# Nanobody substitutions against a CBS domain-containing protein from Myxococcia

Target sequence: MGEVKVRDIMSTTLVTLDRVESVDLAEKAMTYGRIRHLPVVEGERLVGLVTHRDILRAQVSSLVALSPEERTEIKTSVPVREIMRREVRTVTPDTPVLEAARVLKENKYGCLPVVEGDKLVGIITEADFIDLVINALEREQA

Starting nanobody (numbered sequentially, not by an antibody scheme): DVQLQASGGGSVQAGGSLRLSCVASQNISSFLLMGWYRQVPGSQRERVALIASDDTELAGSVEGRFTISRDNAKNSIYLQMNNLKPEDSAVYYCRALARTFYWGQGTQVTVSS

Structure prediction before any mutation:
Amino acid sequence: MGEVKVRDIMSTTLVTLDRVESVDLAEKAMTYGRIRHLPVVEGERLVGLVTHRDILRAQVSSLVALSPEERTEIKTSVPVREIMRREVRTVTPDTPVLEAARVLKENKYGCLPVVEGDKLVGIITEADFIDLVINALEREQA
Amino acid sequence: DVQLQASGGGSVQAGGSLRLSCVASQNISSFLLMGWYRQVPGSQRERVALIASDDTELAGSVEGRFTISRDNAKNSIYLQMNNLKPEDSAVYYCRALARTFYWGQGTQVTVSS
């Protein structure tokens, strides 16, 4: 248990966006990819994070009076760099899972990108930790 | 790495039709999004059509005239362009989202008056 590392539970099947891609495209990627957190990159380098909550917050405060057509036109013209979070807590593949869990508990975004240097290599979400707990408890029941 | 190969461009008179094809080097059933963009010299690429699973979306300027479709067995998407106008003249590029975005090579469409 004490030797479980982020690399052991992280997701490496990543969907990322370049920072110039539209908010509309980010929203579609989240919908069809069934993901709620979208790392923003420049090349392989992590430069930000967009969450589904970030998109919703921007829509509610700015777009509520607009027609569906008007909302779509604005979202297709706004790049993700305009709404992304630039200061993102990260971990490394070698970070112990207990340490990552503590960082995630403090993190308002519900996820931690996993980096090697500046290079994005994975992501961990709260669901990954829930799965870890479920698997551990099921092994105790066997 | 995904490679995309677009074809089917050419010259046509206004009111005519063309069908663009984009063949992927990998199984497209796992791609989240695919689509078509177009570019006139001196302008940025603009989105023309997207397809995801069975859902499609067309730009307002081509709605009713263009149709996007996919054939998973052939690893291809298509853009059927009907009632073409001179303002549809552009280089057309296909695009896919797998792990990241990939662009295909362009195919030229020229619509004469």

All structures and outcomes here are computer predictions, and none was measured in a lab.

## 1. L32P/L33I/M34V

In the binder's CDR1, L32 lay against target V15 and G33, L33 touched target L25, K28 and Y32, and M34 had no consistent partner. Replacing all three was predicted to destabilize the complex severely, and no reliable binding pose emerged. Proline may have distorted the loop, but its effect could not be separated from the other substitutions.

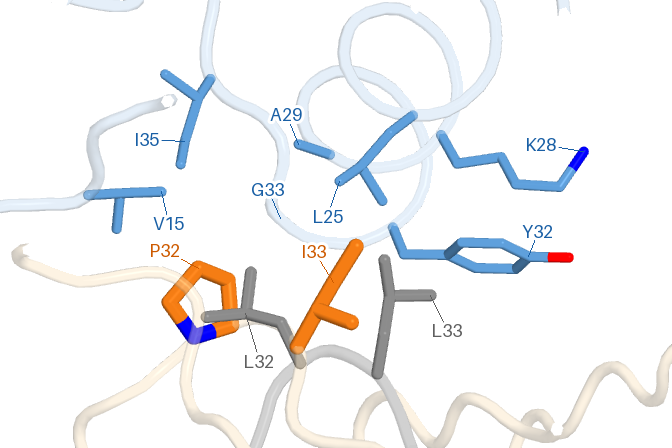
Binder L33I and L32P near target V15, L25, K28, Y32 and G33, with old side chains gray, new ones orange and target residues blue. Here and below, any dashes link polar atoms that lie close in one sampled model; the text counts only contacts that most of the models share.

## 2. T100N

Binder T100, in CDR3, only grazed target T16. Asparagine there was expected to hurt. It grazed T16 too, but the neighboring binder F101 lost its contact with target E21, so the branched threonine may have helped to hold the loop in shape.

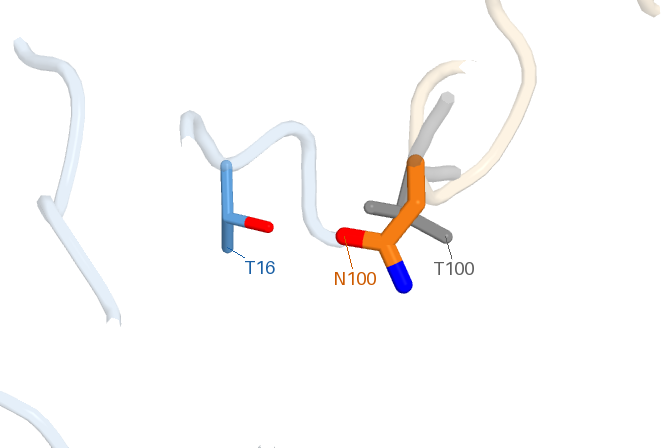
Binder T100N beside target T16.

## 3. I28V

The CDR1 residue I28 made no lasting contact with the target. Shortening it to valine was predicted to be tolerated, without any gain, and the starting design remained the running best. Valine also stayed off the interface, which probably explained the indifference.

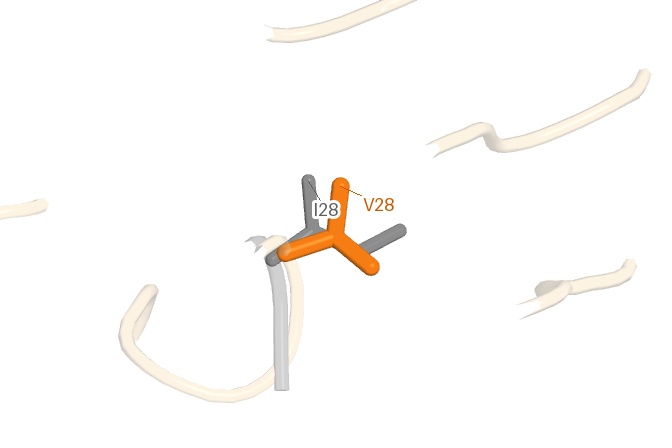
Binder I28V, with no target residue close enough to draw.

## 4. L50Y

In CDR2, L50 rested against target K28. The tyrosine variant underperformed in silico and could not be placed on the target with confidence. A rigid aromatic ring may have been too large for the space that leucine occupied.

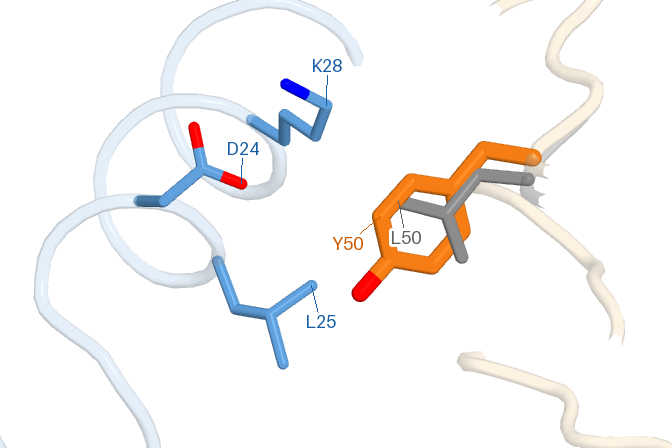
Binder L50Y with target D24, L25 and K28.

## 5. A52S

The methyl group of A52, also in CDR2, sat against target Y32. Serine was predicted to be damaging. It kept that contact, so the contacts alone gave no explanation, though partly burying a hydroxyl without a hydrogen-bond partner could have been costly.

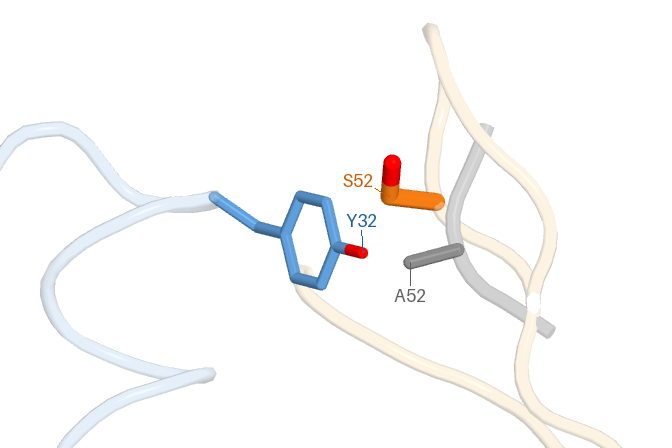
Binder A52S beside target Y32.

## 6. L97E/R99I/F101Y

All three substitutions fell in CDR3. Binder L97 touched target V15 and A29, R99 hydrogen-bonded to the backbone of target T12 and T16, and F101 lay against target L17, E21 and L25. The combination was expected to hurt badly, and it yielded no dependable pose. Putting a charged glutamate against nonpolar side chains was a plausible cause, although it was not tested alone.

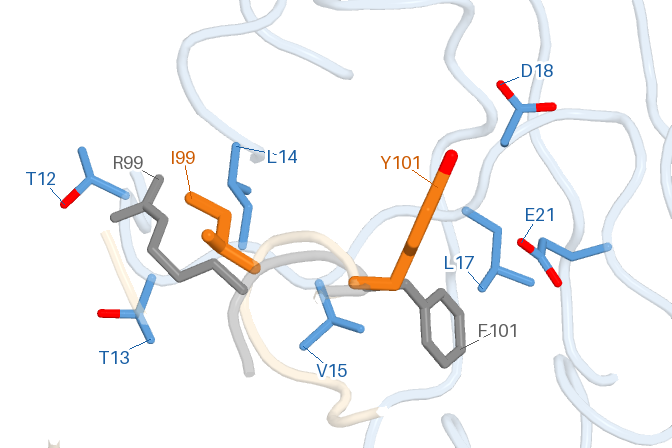
Binder R99I and F101Y, laid onto the earlier design's pose, near target T12, V15, L17 and E21.

## 7. R99T

Binder R99 had a hydrogen bond to the backbone of target T12 and a backbone-to-backbone bond with target T16. Threonine performed about as well in silico and was not carried forward. The T12 bond disappeared while the T16 bond survived, suggesting that the arginine side chain was dispensable as long as the main chains stayed paired.

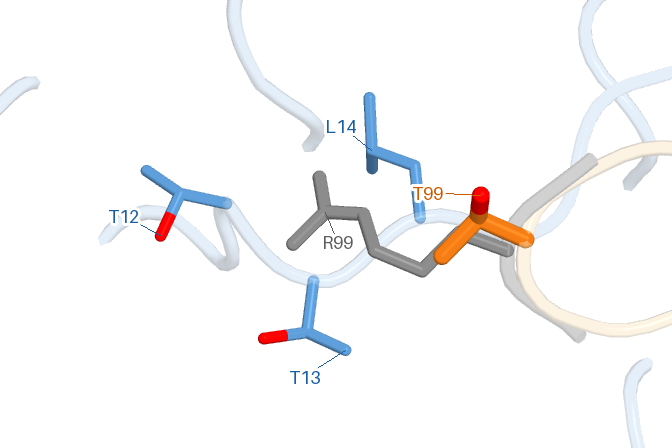
Binder R99T with target T12, T13 and L14.

## 8. A98Y

In CDR3, A98 made only glancing contact with target V15. Tyrosine was predicted to be advantageous, and this variant became the running best. The ring still only brushed V15, and binder L97 lost its packing against that residue. The contacts did not explain the gain, which may have come from the loop's conformation.

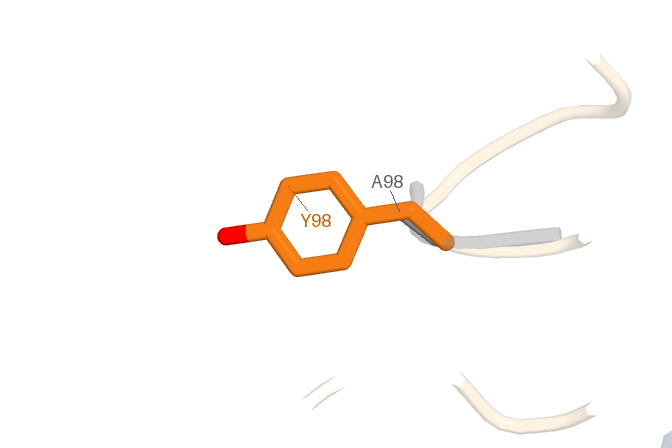
Binder A98Y, with no target residue near enough to be shown.

## 9. L33I

In the running best, CDR1 residue L33 touched target K28 and Y32. Its isomer isoleucine was predicted to stabilize the complex and was kept alongside A98Y.

Binder I33 held on to K28 but left Y32, while binder S53 gained contact with target Y32 and framework residue R47 with target L25. Moving the branch closer to the backbone may have let the neighbors settle against the target helix. The result also suggested that L33I was not the main problem in variant 1, though the background differed.

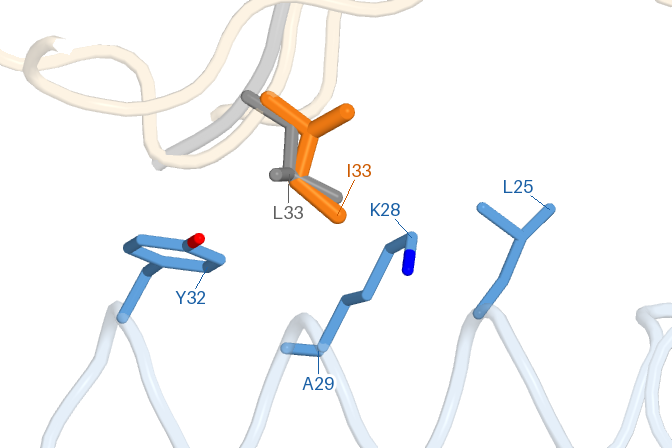
Binder L33I among target L25, K28, A29 and Y32.

## 10. I28V/L32I/S53G

In CDR1, I28 was off the interface and L32 touched target V15 and G33, while S53 in CDR2 leaned on target Y32. The triple variant outperformed the running best in silico, and all three substitutions were carried forward.

Binder I32 kept both of leucine's contacts and added target A29 and Y32. Binder G53 only skimmed Y32, and V28 still had no partner. Elsewhere, binder I33 reached target A29 and binder L97 reached target L17. Broader nonpolar packing was a likely reason, but no single substitution could be credited.

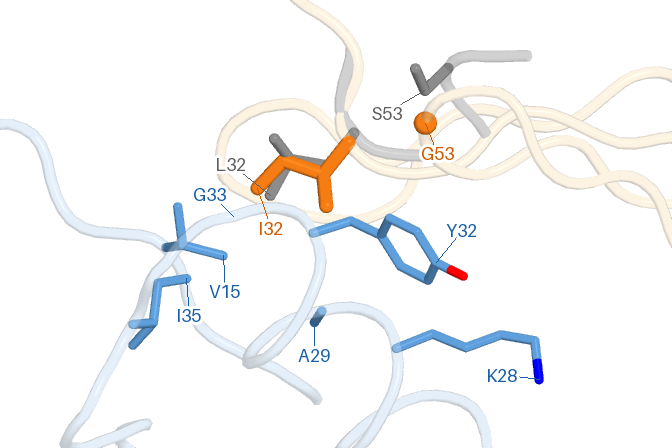
Binder L32I and S53G near target V15, A29, Y32 and G33.

## 11. F101H

The ring of F101, in CDR3, covered target L17, E21 and L25. Histidine was predicted to be highly damaging. It gave up all three contacts for one with target D18, and binder R47 came away from target L25. The smaller, more polar ring probably suited the two leucines poorly.

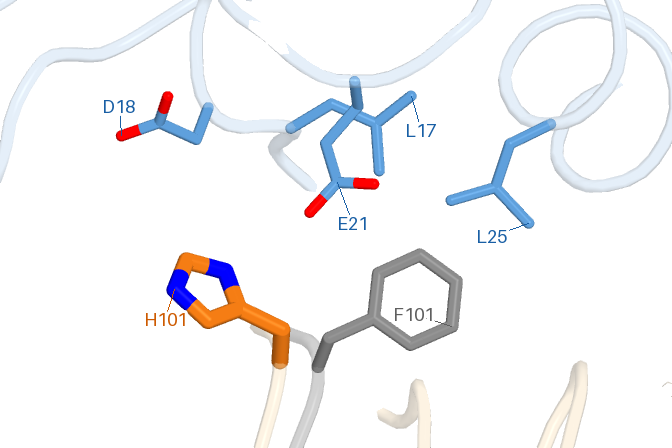
Binder F101H with target L17, D18, E21 and L25.

## 12. Y98L

Binder Y98 had only marginal contact with target V15. Leucine was predicted to be tolerated but no better, so tyrosine stayed. The contact remained marginal, and the earlier gain over alanine perhaps reflected side-chain bulk more than the ring or its hydroxyl.

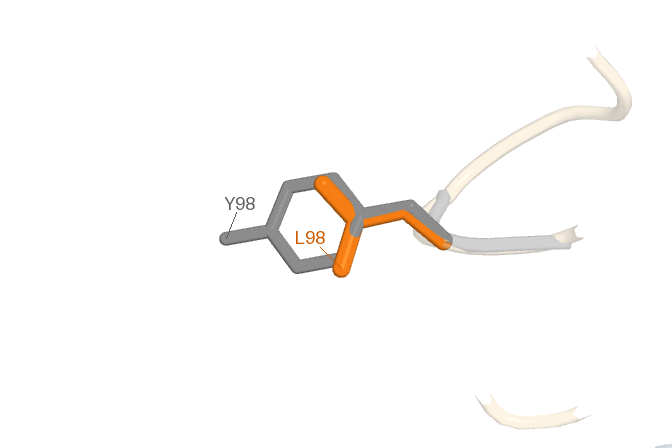
Binder Y98L, with no target residue within drawing distance.

## 13. F101A

This substitution removed the CDR3 ring that lay across target L17, E21 and L25. The variant underperformed by a wide margin in silico. Alanine scarcely reached E21 and L25, and binder I33, R47 and L97 lost contact with target A29, L25 and V15, respectively. Together with the histidine result, this implied that the site needed both size and hydrophobicity.

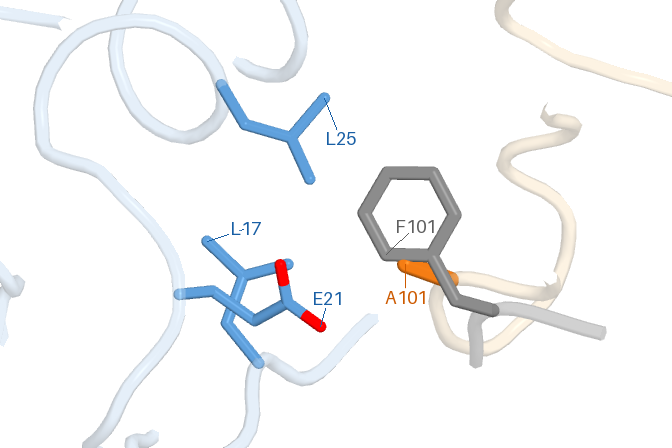
Binder F101A facing target L17, E21 and L25.

## 14. I33Y

Binder I33 was nestled against target K28 and A29. Tyrosine was predicted to destabilize the complex greatly. It met target L25 instead, while binder R47 lost that residue and binder L97 lost target L17. The ring was probably too bulky for a position that had accommodated leucine and isoleucine.

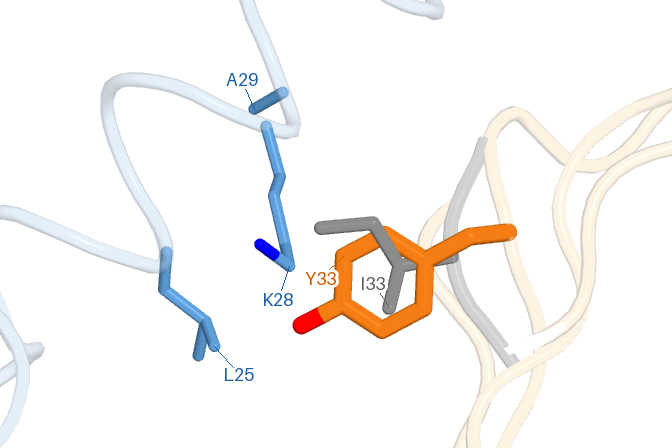
Binder I33Y with target L25, K28 and A29.

## 15. R95H

At the base of CDR3, R95 formed a salt bridge with target E21. Swapping in histidine was expected to hurt a great deal. It made only faint contact with target E21 and L25, and a new hydrogen bond from binder T100 to target T16 did not compensate. Being shorter and mostly uncharged, histidine presumably could not replace the ion pair.

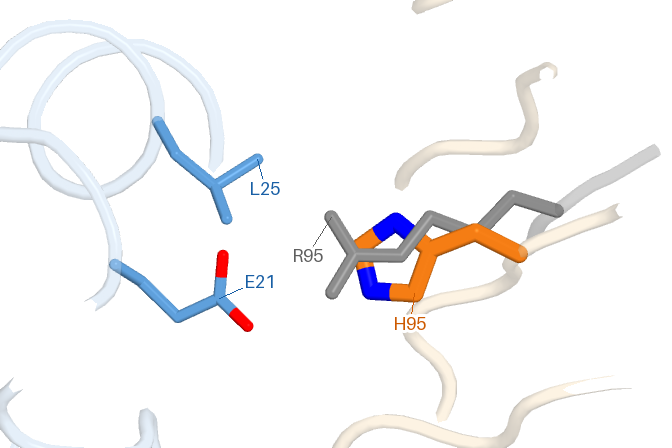
Binder R95H near target E21 and L25.

## 16. I33L/D55G/L97F

This variant changed all three CDRs. Binder I33 touched target K28 and A29, D55 both hydrogen-bonded to and rested on target Y32, and L97 touched target V15, L17 and A29. The set was predicted to be severely damaging.

The nanobody shifted, putting L33 on target V15 and A29 and F97 on target L17 and L25, with G55 hardly reaching Y32. Binder D54 gained a salt bridge with target R34, but binder I32 traded target A29 and Y32 for T13, and binder L50 left target K28. A looser hold on the helix may have outweighed the new contacts, though the blame could not be divided among the substitutions.

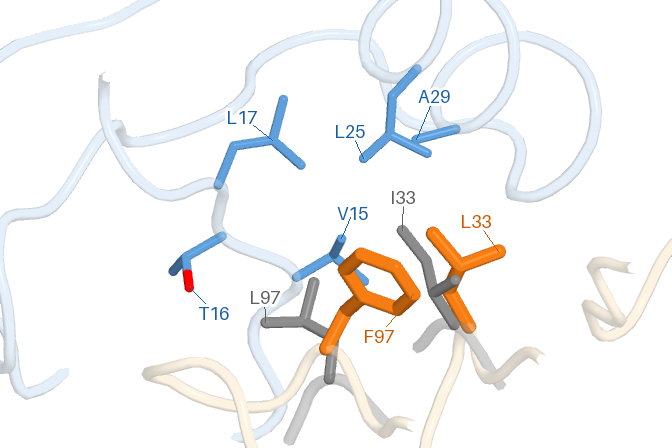
Binder L97F and I33L, with the old binder laid onto the new pose, near target V15, L17, L25 and A29.

## 17. R95T

Here threonine replaced the binder arginine that paired with target E21. It underperformed the running best in silico. Binder T95 had no stable target contact, binder I32 and I33 both lost target A29, and binder R47 lost target L25. In exchange, I33 picked up target Y32 and binder T100 bonded to the backbone of target T16. Losing the salt bridge probably hurt both position 95 variants, but the contacts did not show why histidine fared worse.

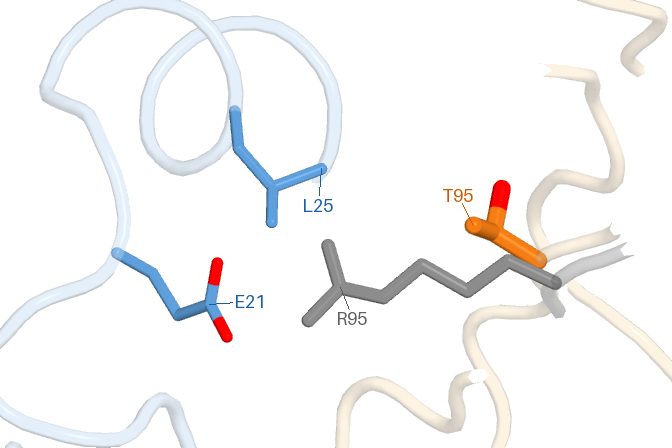
Binder R95T near target E21 and L25.

## 18. I32T

In CDR1, I32 spanned target V15, A29, Y32 and G33. Threonine was predicted to destabilize the complex sharply. Only the Y32 contact remained, and binder R47 and L97 lost target L25 and L17, respectively. Threonine shares isoleucine's branching, so the missing nonpolar bulk and the added hydroxyl were the likely causes.

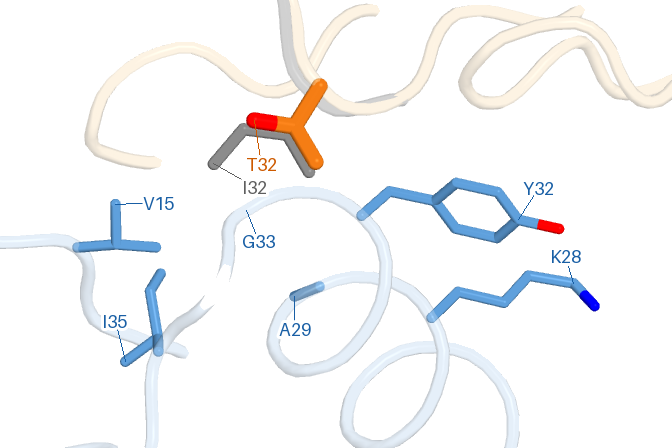
Binder I32T among target V15, A29, Y32 and G33.

## What this target wants from a binder

The best design overall was variant 10, carrying I28V/L32I/L33I/S53G/A98Y. It far outperformed the starting nanobody in silico, and its interface was predicted with confidence.

Final sequence: DVQLQASGGGSVQAGGSLRLSCVASQNVSSFIIMGWYRQVPGSQRERVALIAGDDTELAGSVEGRFTISRDNAKNSIYLQMNNLKPEDSAVYYCRALYRTFYWGQGTQVTVSS

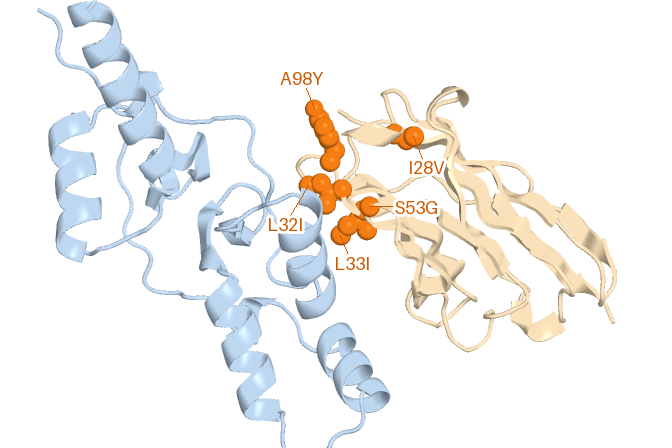
The whole final complex, with the target pale blue, the binder pale orange and side chains that differ from the start as orange spheres.

The predictions favored a close hydrophobic fit over target V15, L17, L25, A29 and Y32. On the binder, that meant isoleucine at 32 and 33 and phenylalanine at 101. Leucine at 97 completed the patch, although it was only ever replaced in combination.

Around this core, they favored arginine at binder position 95 to pair with target E21, along with binder L50, A52 and T100. The final model also had salt bridges from binder R47 and E57 to target D24 and K28, respectively, and a hydrogen bond from binder D55 to target Y32, none of them tested alone. There was more freedom at binder positions 28 and 99, and tyrosine or leucine served about equally at 98.

The predictions argued against tyrosine at binder positions 33 and 50, small polar residues at 32 and 52, a smaller or more polar side chain at 101, and giving up the long, positively charged side chain at 95.